The target is the PTS EIIB type-3 domain-containing protein from Lactobacillaceae.

Target sequence: MNILLSCSGGMSSSIIAQGLVDAAKKRGQTITVDPTGTDSVADDLDNKNYDIVLLAPQSVYRKAAIEAEAKEHDKQFLMIPRTMYNPIQASALLDLIEQSLHK

Starting antibody Fv, numbered sequentially along each chain: VH: QVQLVESGGGVVRPGRSLRLSCAASGFTFSNPASNWVRQAPGKGLEWVAYIISHKSKKYYRDSVKGRFTISRDDSKNTLYLQMNSLRTEDTAVYYCARAWYSSSSRTLYYYFDFVWGLGTTVTVSS VL: DIVMTQSPLSLSVTPGEPASISCRSSQSGEYEDGFVYPDWYLQKPGHSPQLLIYLDDFRASGVPDRFSGSGSGTEYTLKISRVEAEDVGVYYCMQEVDQTATFGQGTKLEIK

This is the structural model for those sequences.
């Protein structure tokens, strides 16, 4: 499973990306989570096959644009809930991602 | 023990170049976000640049865009800041800062920090 | 551009008493929850900065539980429940927006 994590900066997204990778590893899964800037999403989707595009809650002002870009590339889109954008909730966020992929 | 050590600072005239290095040790690496932050004498902190996930994902404050280049050499575990066309307002202590965290294998508990180096001083004066 | 405004800019506290520092983001959070996620840093005299609080109210490694973050909308607060002599320094909030990071101007905490 390949995840594009769209954010407004790299500091917090590094935490979340690593948290998701570690949670998947504990389940016996190998995933990739690539943090990116919201201005880079279109190029990233053109250059790599992702299963889902996530948007960090701080970037909610970009939701319409990023969701439209994901849909143009036939990718799933998920706005990360504020309550799950932390290292403690990485497993719950992974559950939410998997639910989104199976709709 | 995780550590960051900056080097490459010095005294230069306006228009000249410097290359800062930040050597990292004790990190388990898979490409964490890495930053340069500066502090002018007697002033507050000012973010300069960061690099995330891939070497092509580089971001800069507007005042250094086109003059500074952040880069990374994974084989040397070293972060760089190439500073060209230096100006007097670039005078500062330059810190590297890097995300670091560990998790318990049993419970997914995370210990998160931004590890900061000791800083290297850049002085741009005529 | 985002401006992070700290208040007060200077604070003098008696040891054992509480302290409170505010940080306000100029970015309006008008969509679903209007959320701002500042980090808080302390720079002790003669030292490099250190992370205190990240992603709302999570404490960094080794930070005592007398430090806490809270907030809503565009305004966030760092609280120290009982100030100790080792807490002297300059406190900065920071936010990541628009592929940049911005620090507040700093709040100097001193002991009376």
């Amino acid at each position: 499973m390949n995840i594009l994590l769209s954010c407004s900066g790299g500091m917090s997204s590094s935490i979340i990306a690593q948290g998701l990778v570690d949670a998947a590893k504990k389940r016996g899964q190998t995933i990739t989570v690539d943090p990116t800037g919201t201005d880079s999403v279109a190029d990233d989707l053109d250059n790599k096959n992702y299963d889902i595009v996530l948007l960090a809650p701080q970037s909610v002002y970009r939701k319409a644009a990023i969701e439209a870009e994901a849909k143009e590339h036939d990718k799933q889109f998920l706005m990360i809930p504020r309550t799950m954008y932390n290292p403690i909730q990485a497993s719950a966020l992974l559950d939410l991602i998997e639910q989104s992929l199976h709709k | 023990q995780v550590q960051l050590v900056e080097s490459g600072g010095g005294v230069v005239r306006p228009g000249r170049s410097l290359r800062l290095s930040c050597a990292a040790s004790g990190f388990t690496f898979s490409n964490p976000a890495s930053n340069w932050v500066r502090q002018a004498p007697g002033k507050g902190l000012e973010w300069v640049a960061y690099i995330i996930s891939h070497k092509s994902k580089k971001y800069y404050r507007d005042s250094v865009k086109g003059r500074f280049t952040i880069s990374r050499d994974d084989s040397k575990n070293t972060l760089y800041l190439q500073m060209n066309s230096l100006r007097t307002e670039d005078t500062a202590v330059y810190y590297c800062a890097r995300a670091w965290y560990s998790s318990s294998s049993r419970t997914l508990y995370y210990y998160f920090d931004f590890v900061w180096g000791l800083g290297t001083t850049v002085t741009v004066s005529s | 551009d985002i401006v992070m405004t700290q208040s007060p800019l200077s604070l003098s506290v008696t040891p054992g008493e509480p302290a409170s520092i505010s940080c306000r983001s100029s970015q309006s959070g008008e969509y679903e929850d209007g959320f701002v996620y500042p980090d808080w840093y302390l720079q002790k005299p003669g030292h490099s900065p250190q992370l205190l609080i990240y992603l709302d109210d999570f404490r960094a490694s080794g930070v005592p539980d007398r430090f806490s973050g809270s907030g809503s909308g565009t305004e966030y607060t760092l609280k120290i429940s009982r100030v100790e002599a080792e807490d002297v320094g300059v406190y900065y909030c920071m936010q990541e927006v628009d592929q940049t990071a911005t620090f507040g101007q700093g709040t100097k905490l001193e002991i009376k």

All structures and binding effects here are predictions from computer-modelled interfaces, not measurements.

## Candidate 1

Heavy S53->N changes a CDR-H2 serine that has no steady contact with the target. The modelled interaction is about as strong as in the starting design, which remains the reference, the best design so far. The asparagine finds no lasting partner either, which probably explains the indifference.

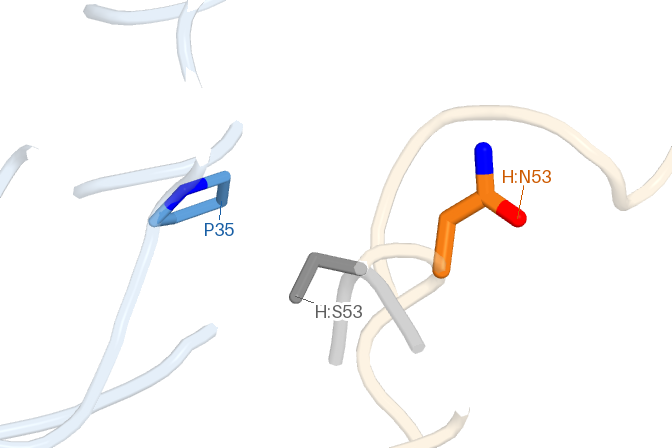
Heavy S53->N near target P35, with the old side chain in gray, the new one in orange and the target in blue. The close-ups each come from a single predicted structure, whose polar contacts are dashed; the text follows the consensus of the predictions, so the two can differ.

## Candidate 2

Heavy F114->E + light F35->E replaces rings that rest against target M11 and R82, respectively. The modelled interaction gets much weaker, and no reliable pose emerges. Burying a charge beside the nonpolar methionine is a plausible cause, though the mutations are not tested separately.

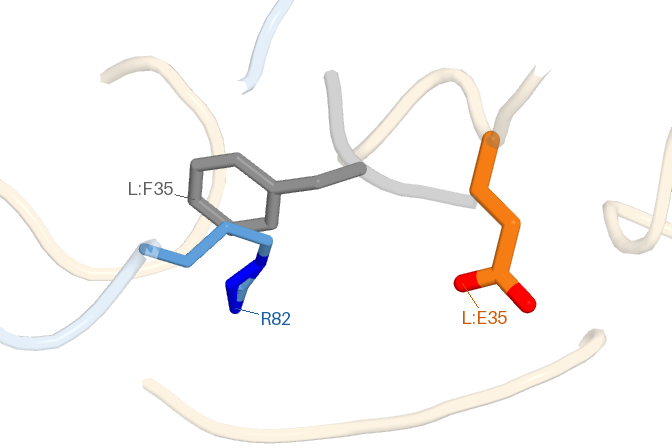
Light F35->E beside target R82.

## Candidate 3

Light E96->H alters a CDR-L3 glutamate that touches target G9 and M11 and hydrogen-bonds to the M11 and S12 backbone and the S12 side chain. A much weaker modelled interaction results. The antibody cannot be placed with confidence, perhaps because a histidine ring cannot reproduce the carboxylate's hydrogen bonds.

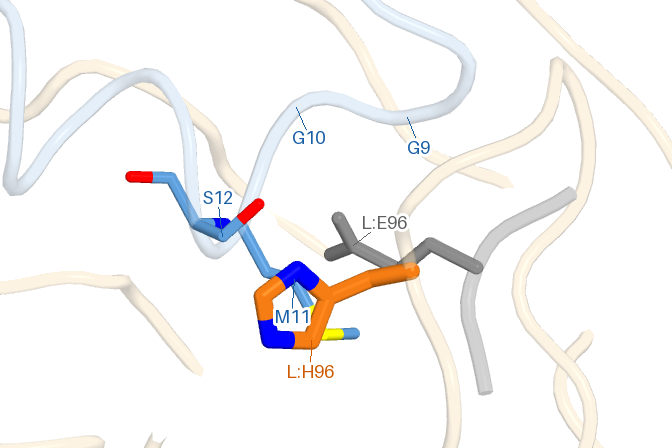
Light E96->H laid onto the reference pose, with target G9, G10, M11 and S12.

## Candidate 4

Light Y37->F removes the hydroxyl from a CDR-L1 ring lying against target P57, Q58 and R82. The modelled interaction gets stronger, making this the new reference. Phenylalanine contacts target P57, Q58 and Y85, a patch that seems to prefer a less polar ring.

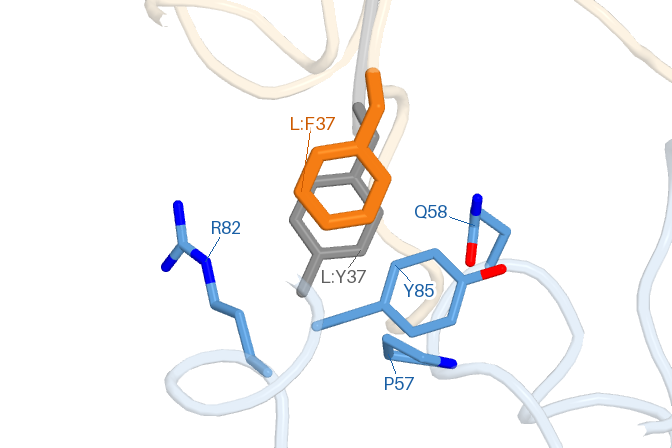
Light Y37->F among target P57, Q58, R82 and Y85.

## Candidate 5

Heavy F112->K puts lysine in place of a CDR-H3 ring that leans on target I15. This greatly weakens the modelled interaction. Lysine holds no steady contact, and its charge probably suits this hydrophobic spot poorly.

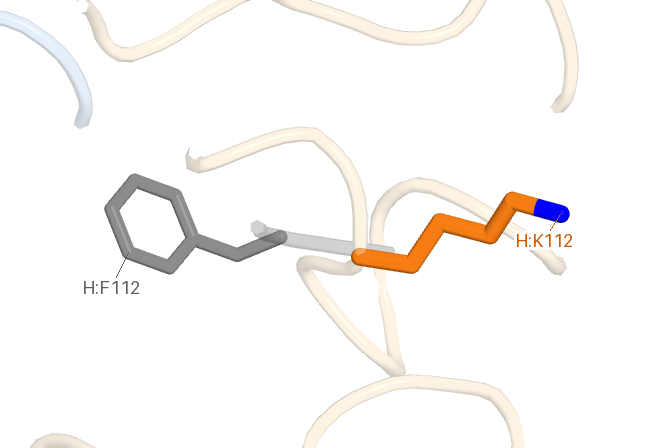
Heavy F112->K, with the old binder laid onto the new pose.

## Candidate 6

This candidate combines heavy A33->N + heavy K55->R + heavy Y111->V + light F35->E. Heavy A33 grazes target G10, M11 and S14, heavy K55 just reaches target K48, and heavy Y111 has no steady partner. Light F35 rests on target P57 and R82. The modelled interaction strengthens, and all four mutations enter the reference.

Heavy N33 hydrogen-bonds to target S13 and the G10 backbone, heavy R55 forms salt bridges with target D43 and D44, and heavy V111 remains unengaged. Light E35 adds a salt bridge to target R82 and a backbone hydrogen bond to P57. Better polar pairing may explain the gain, but no single mutation can take the credit. Since light E35 is tolerated here, heavy F114->E is the likelier culprit in candidate 2.

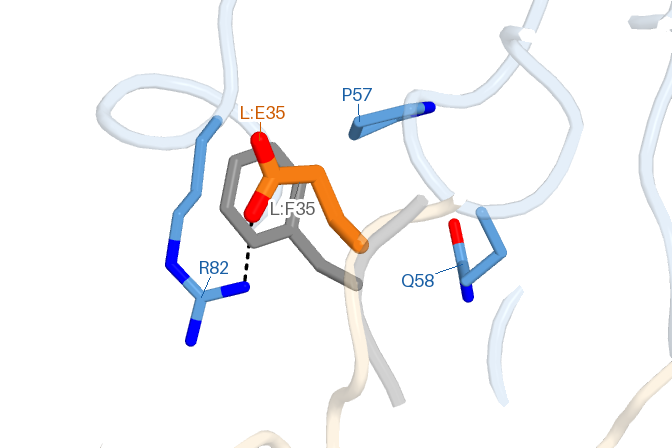
Light F35->E with target P57, Q58 and R82.

## Candidate 7

In heavy Y110->F + light L55->Y, the old tyrosine touches target Q18, and the old leucine touches target I15, Y85 and N86. The modelled interaction becomes far weaker. Heavy F110 moves to target P87 and I88, light Y55 extends to target S12, I16 and P87, and heavy N33, H54 and R55 lose polar contacts. The bulkier light residue may be pushing the interface out of alignment.

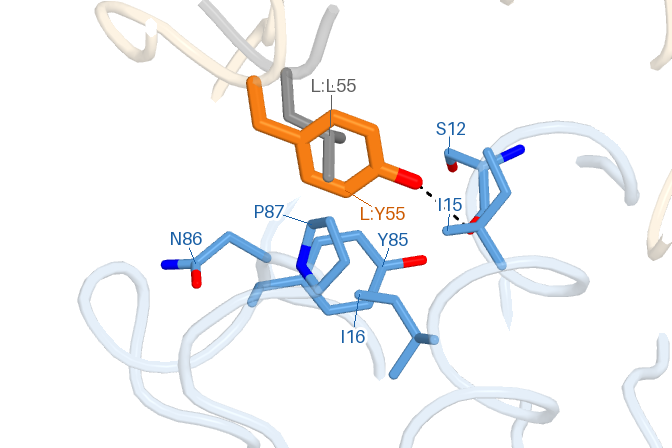
Light L55->Y amid target S12, I15, I16, Y85, N86 and P87.

## Candidate 8

Heavy K57->R exchanges a CDR-H2 lysine that touches target S40 and pairs with D44. The modelled interaction is essentially unchanged, so the reference keeps lysine. Arginine also reaches target D43, but either positive side chain appears sufficient.

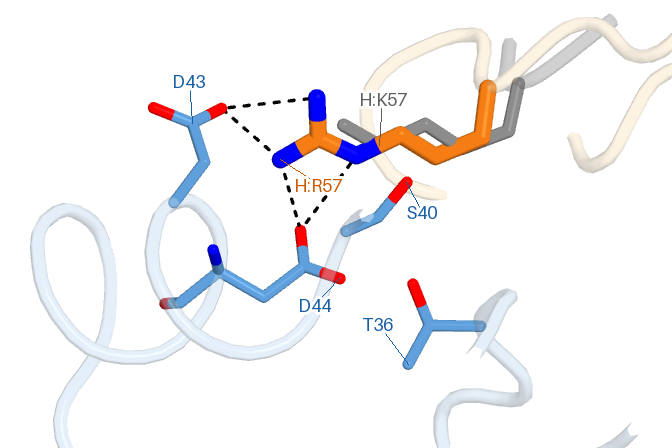
Heavy K57->R near target T36, S40, D43 and D44.

## Candidate 9

Heavy N31->D adds a charge where the CDR-H1 asparagine only brushes target S14. The modelled interaction holds about level, and the reference stands. Aspartate makes no steady contact, suggesting a peripheral position.

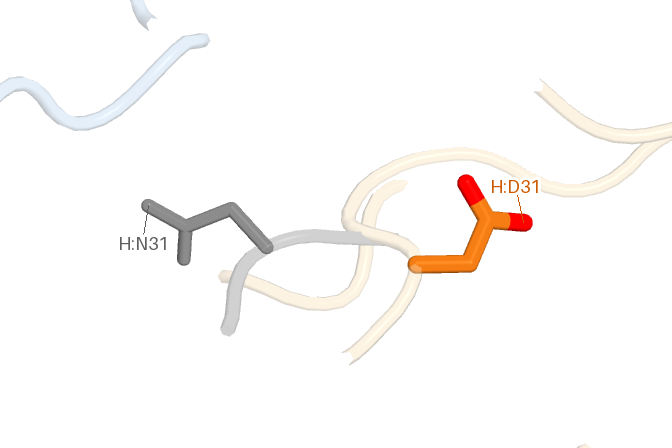
Heavy N31->D, with the old binder superimposed on the new pose.

## Candidate 10

Heavy Y101->L + light F37->N removes two rings. The tyrosine hydrogen-bonds to the target S14 backbone and lies on I15 and Q18, while the phenylalanine covers target P57, Q58, R82 and Y85. The modelled interaction weakens sharply. Leucine retains only target Q18, asparagine scarcely reaches R82, and neighbouring light E35 and V36 lose backbone hydrogen bonds. The loss of either ring could contribute.

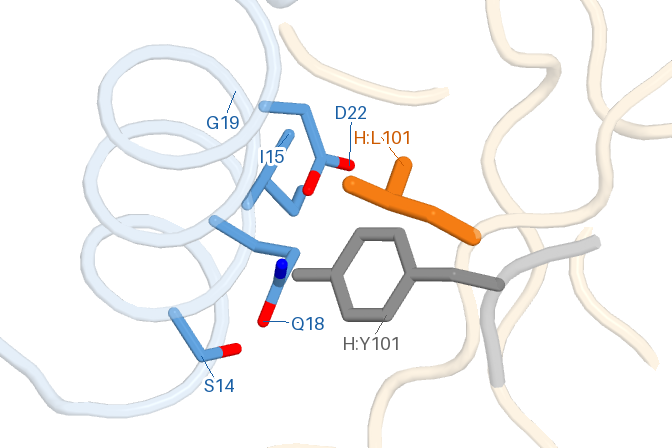
Heavy Y101->L beside target S14, I15, Q18, G19 and D22.

## Candidate 11

Heavy N31->I + light F37->Q changes the asparagine skimming target S14 and the ring covering target P57, Q58, R82 and Y85. The modelled interaction comes out much weaker. Isoleucine has no steady partner, glutamine merely grazes target R82, and light E35 and V36 again lose their backbone bonds. The repetition suggests that the ring helps seat CDR-L1.

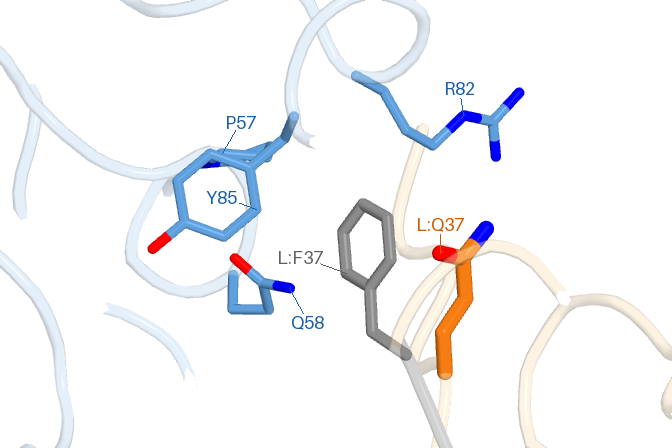
Light F37->Q with target P57, Q58, R82 and Y85.

## Candidate 12

Light G34->A + light V97->L enlarges two loosely engaged residues: the glycine skims target P57, Q58, V60 and Y61, and the valine skims target S8 and Y61. The modelled interaction grows stronger, and the reference adopts both. Each new side chain settles against target Y61, so added nonpolar packing is the likely benefit, though their shares are unknown.

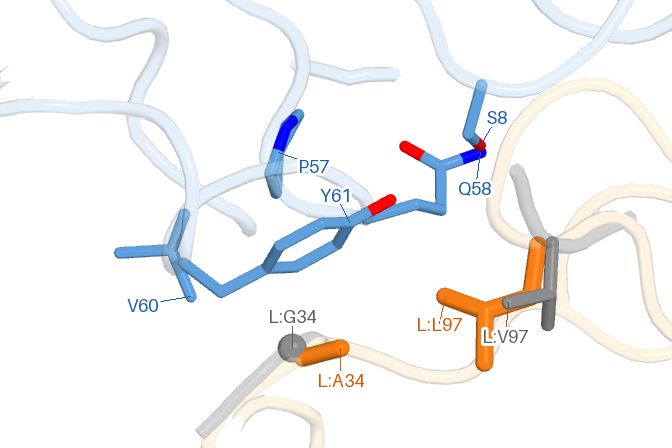
Light G34->A + light V97->L near target S8, P57, Q58, V60 and Y61.

## Candidate 13

Heavy S53->Y + heavy A99->P replaces an unengaged serine and a CDR-H3 alanine in faint contact with target S14. The result is a far weaker modelled interaction. Tyrosine brushes target Q18 and proline meets I15, but the pose shifts, costing heavy H54 and R55 contacts. Either added bulk or a constrained backbone could be responsible.

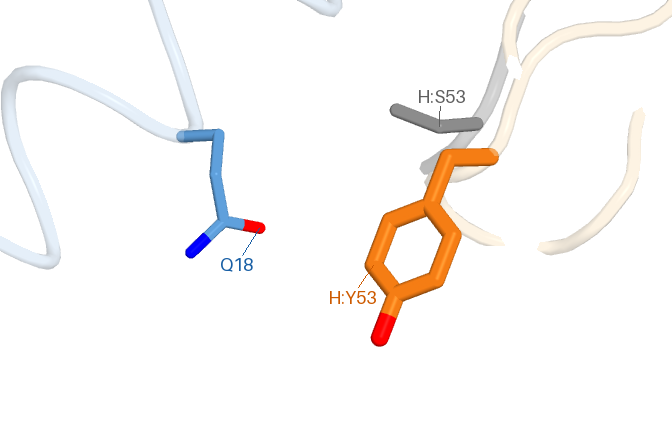
Heavy S53->Y near target Q18, with the old binder laid onto the new pose.

## Candidate 14

Heavy F112->L shrinks a side chain that now spans target M11 and I15. The modelled interaction gets weaker. Leucine keeps only the I15 contact. Together with the lysine result, this suggests that both size and hydrophobicity matter here.

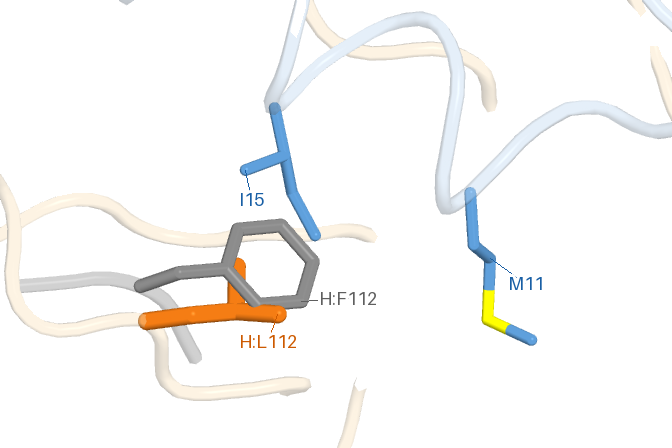
Heavy F112->L beside target M11 and I15.

## Candidate 15

Light F37->Q + light E96->D changes the ring on target P57, Q58, R82 and Y85, and the glutamate bonded to the target backbone from G10 to S12. The modelled interaction is much weaker. Glutamine keeps target Q58 and R82, while aspartate touches G9 and makes a backbone hydrogen bond to S8. Aspartate may be too short for the original bonds, although the missing ring confounds the comparison.

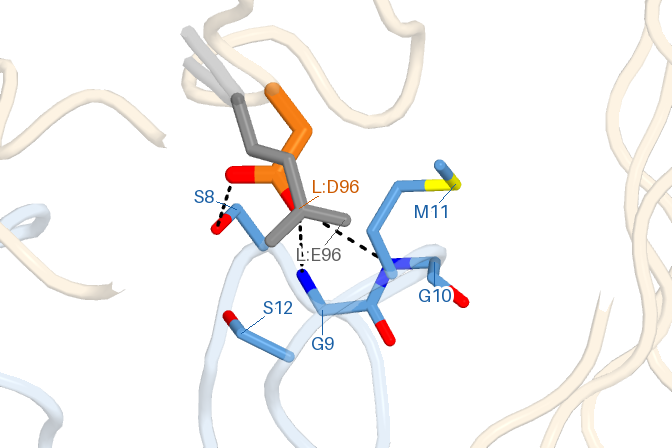
Light E96->D with target S8, G9, G10, M11 and S12.

## Candidate 16

The mutations are heavy Y101->W + light E30->V + light E35->L + light E96->S. In that order, the old residues engage target S14, I15 and Q18; graze Y61; hold P57 and R82; and hydrogen-bond along G10 to S12. The modelled interaction weakens greatly.

Tryptophan lies on target Q18 and D22, valine skims V60, leucine touches R82 without a salt bridge, and serine makes only a backbone bond to S8. The lost polar bonds probably matter, but no mutation is isolated.

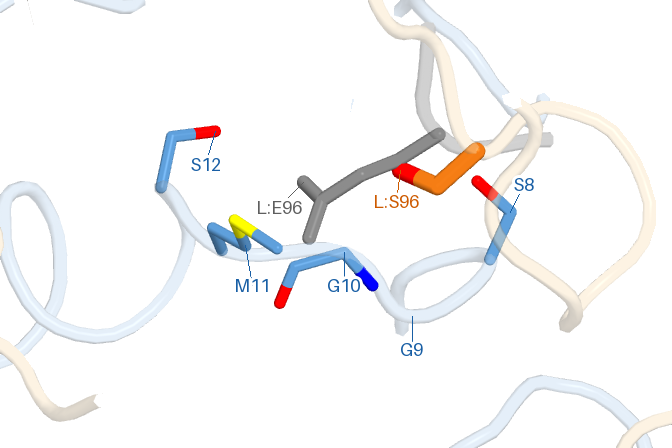
Light E96->S with target S8, G9, G10, M11 and S12.

## The resulting design

Candidate 12 is the best overall, with a much stronger modelled interaction than the start and a confidently predicted interface. It carries heavy A33->N + heavy K55->R + heavy Y111->V + light G34->A + light F35->E + light Y37->F + light V97->L.

Final sequence: VH: QVQLVESGGGVVRPGRSLRLSCAASGFTFSNPNSNWVRQAPGKGLEWVAYIISHRSKKYYRDSVKGRFTISRDDSKNTLYLQMNSLRTEDTAVYYCARAWYSSSSRTLYYVFDFVWGLGTTVTVSS VL: DIVMTQSPLSLSVTPGEPASISCRSSQSGEYEDAEVFPDWYLQKPGHSPQLLIYLDDFRASGVPDRFSGSGSGTEYTLKISRVEAEDVGVYYCMQELDQTATFGQGTKLEIK

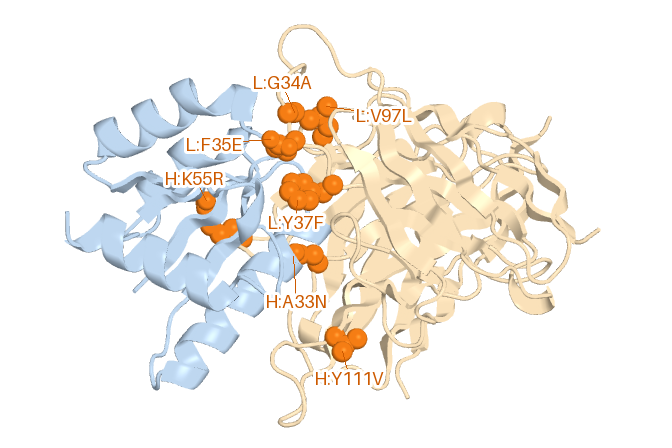
The final complex, with the target pale blue, the binder pale orange and side chains that differ from the start as orange spheres.

## What this target wants

The predictions favor a glutamate at light 96, long enough to hydrogen-bond to the target backbone from G10 to S12. They favor phenylalanine at heavy 112 against target M11 and I15, and at light 37 against target P57, Q58 and Y85. Heavy F114, heavy Y101 and light L55 also look worth keeping, although they change only in combinations.

Around this core, the favored design matches charges: heavy R55 and K57 face target D43 and D44, while light E35 and D56 face target R82. It also places a hydrogen-bonding asparagine at heavy 33 and nonpolar side chains at light 34 and 97, the latter pair against target Y61.

Modest polar swaps at heavy 31 and 53 offer no predicted gain. The models argue against putting charges in place of the rings on target M11 and I15, trading those or other core rings for smaller side chains, and replacing light E96.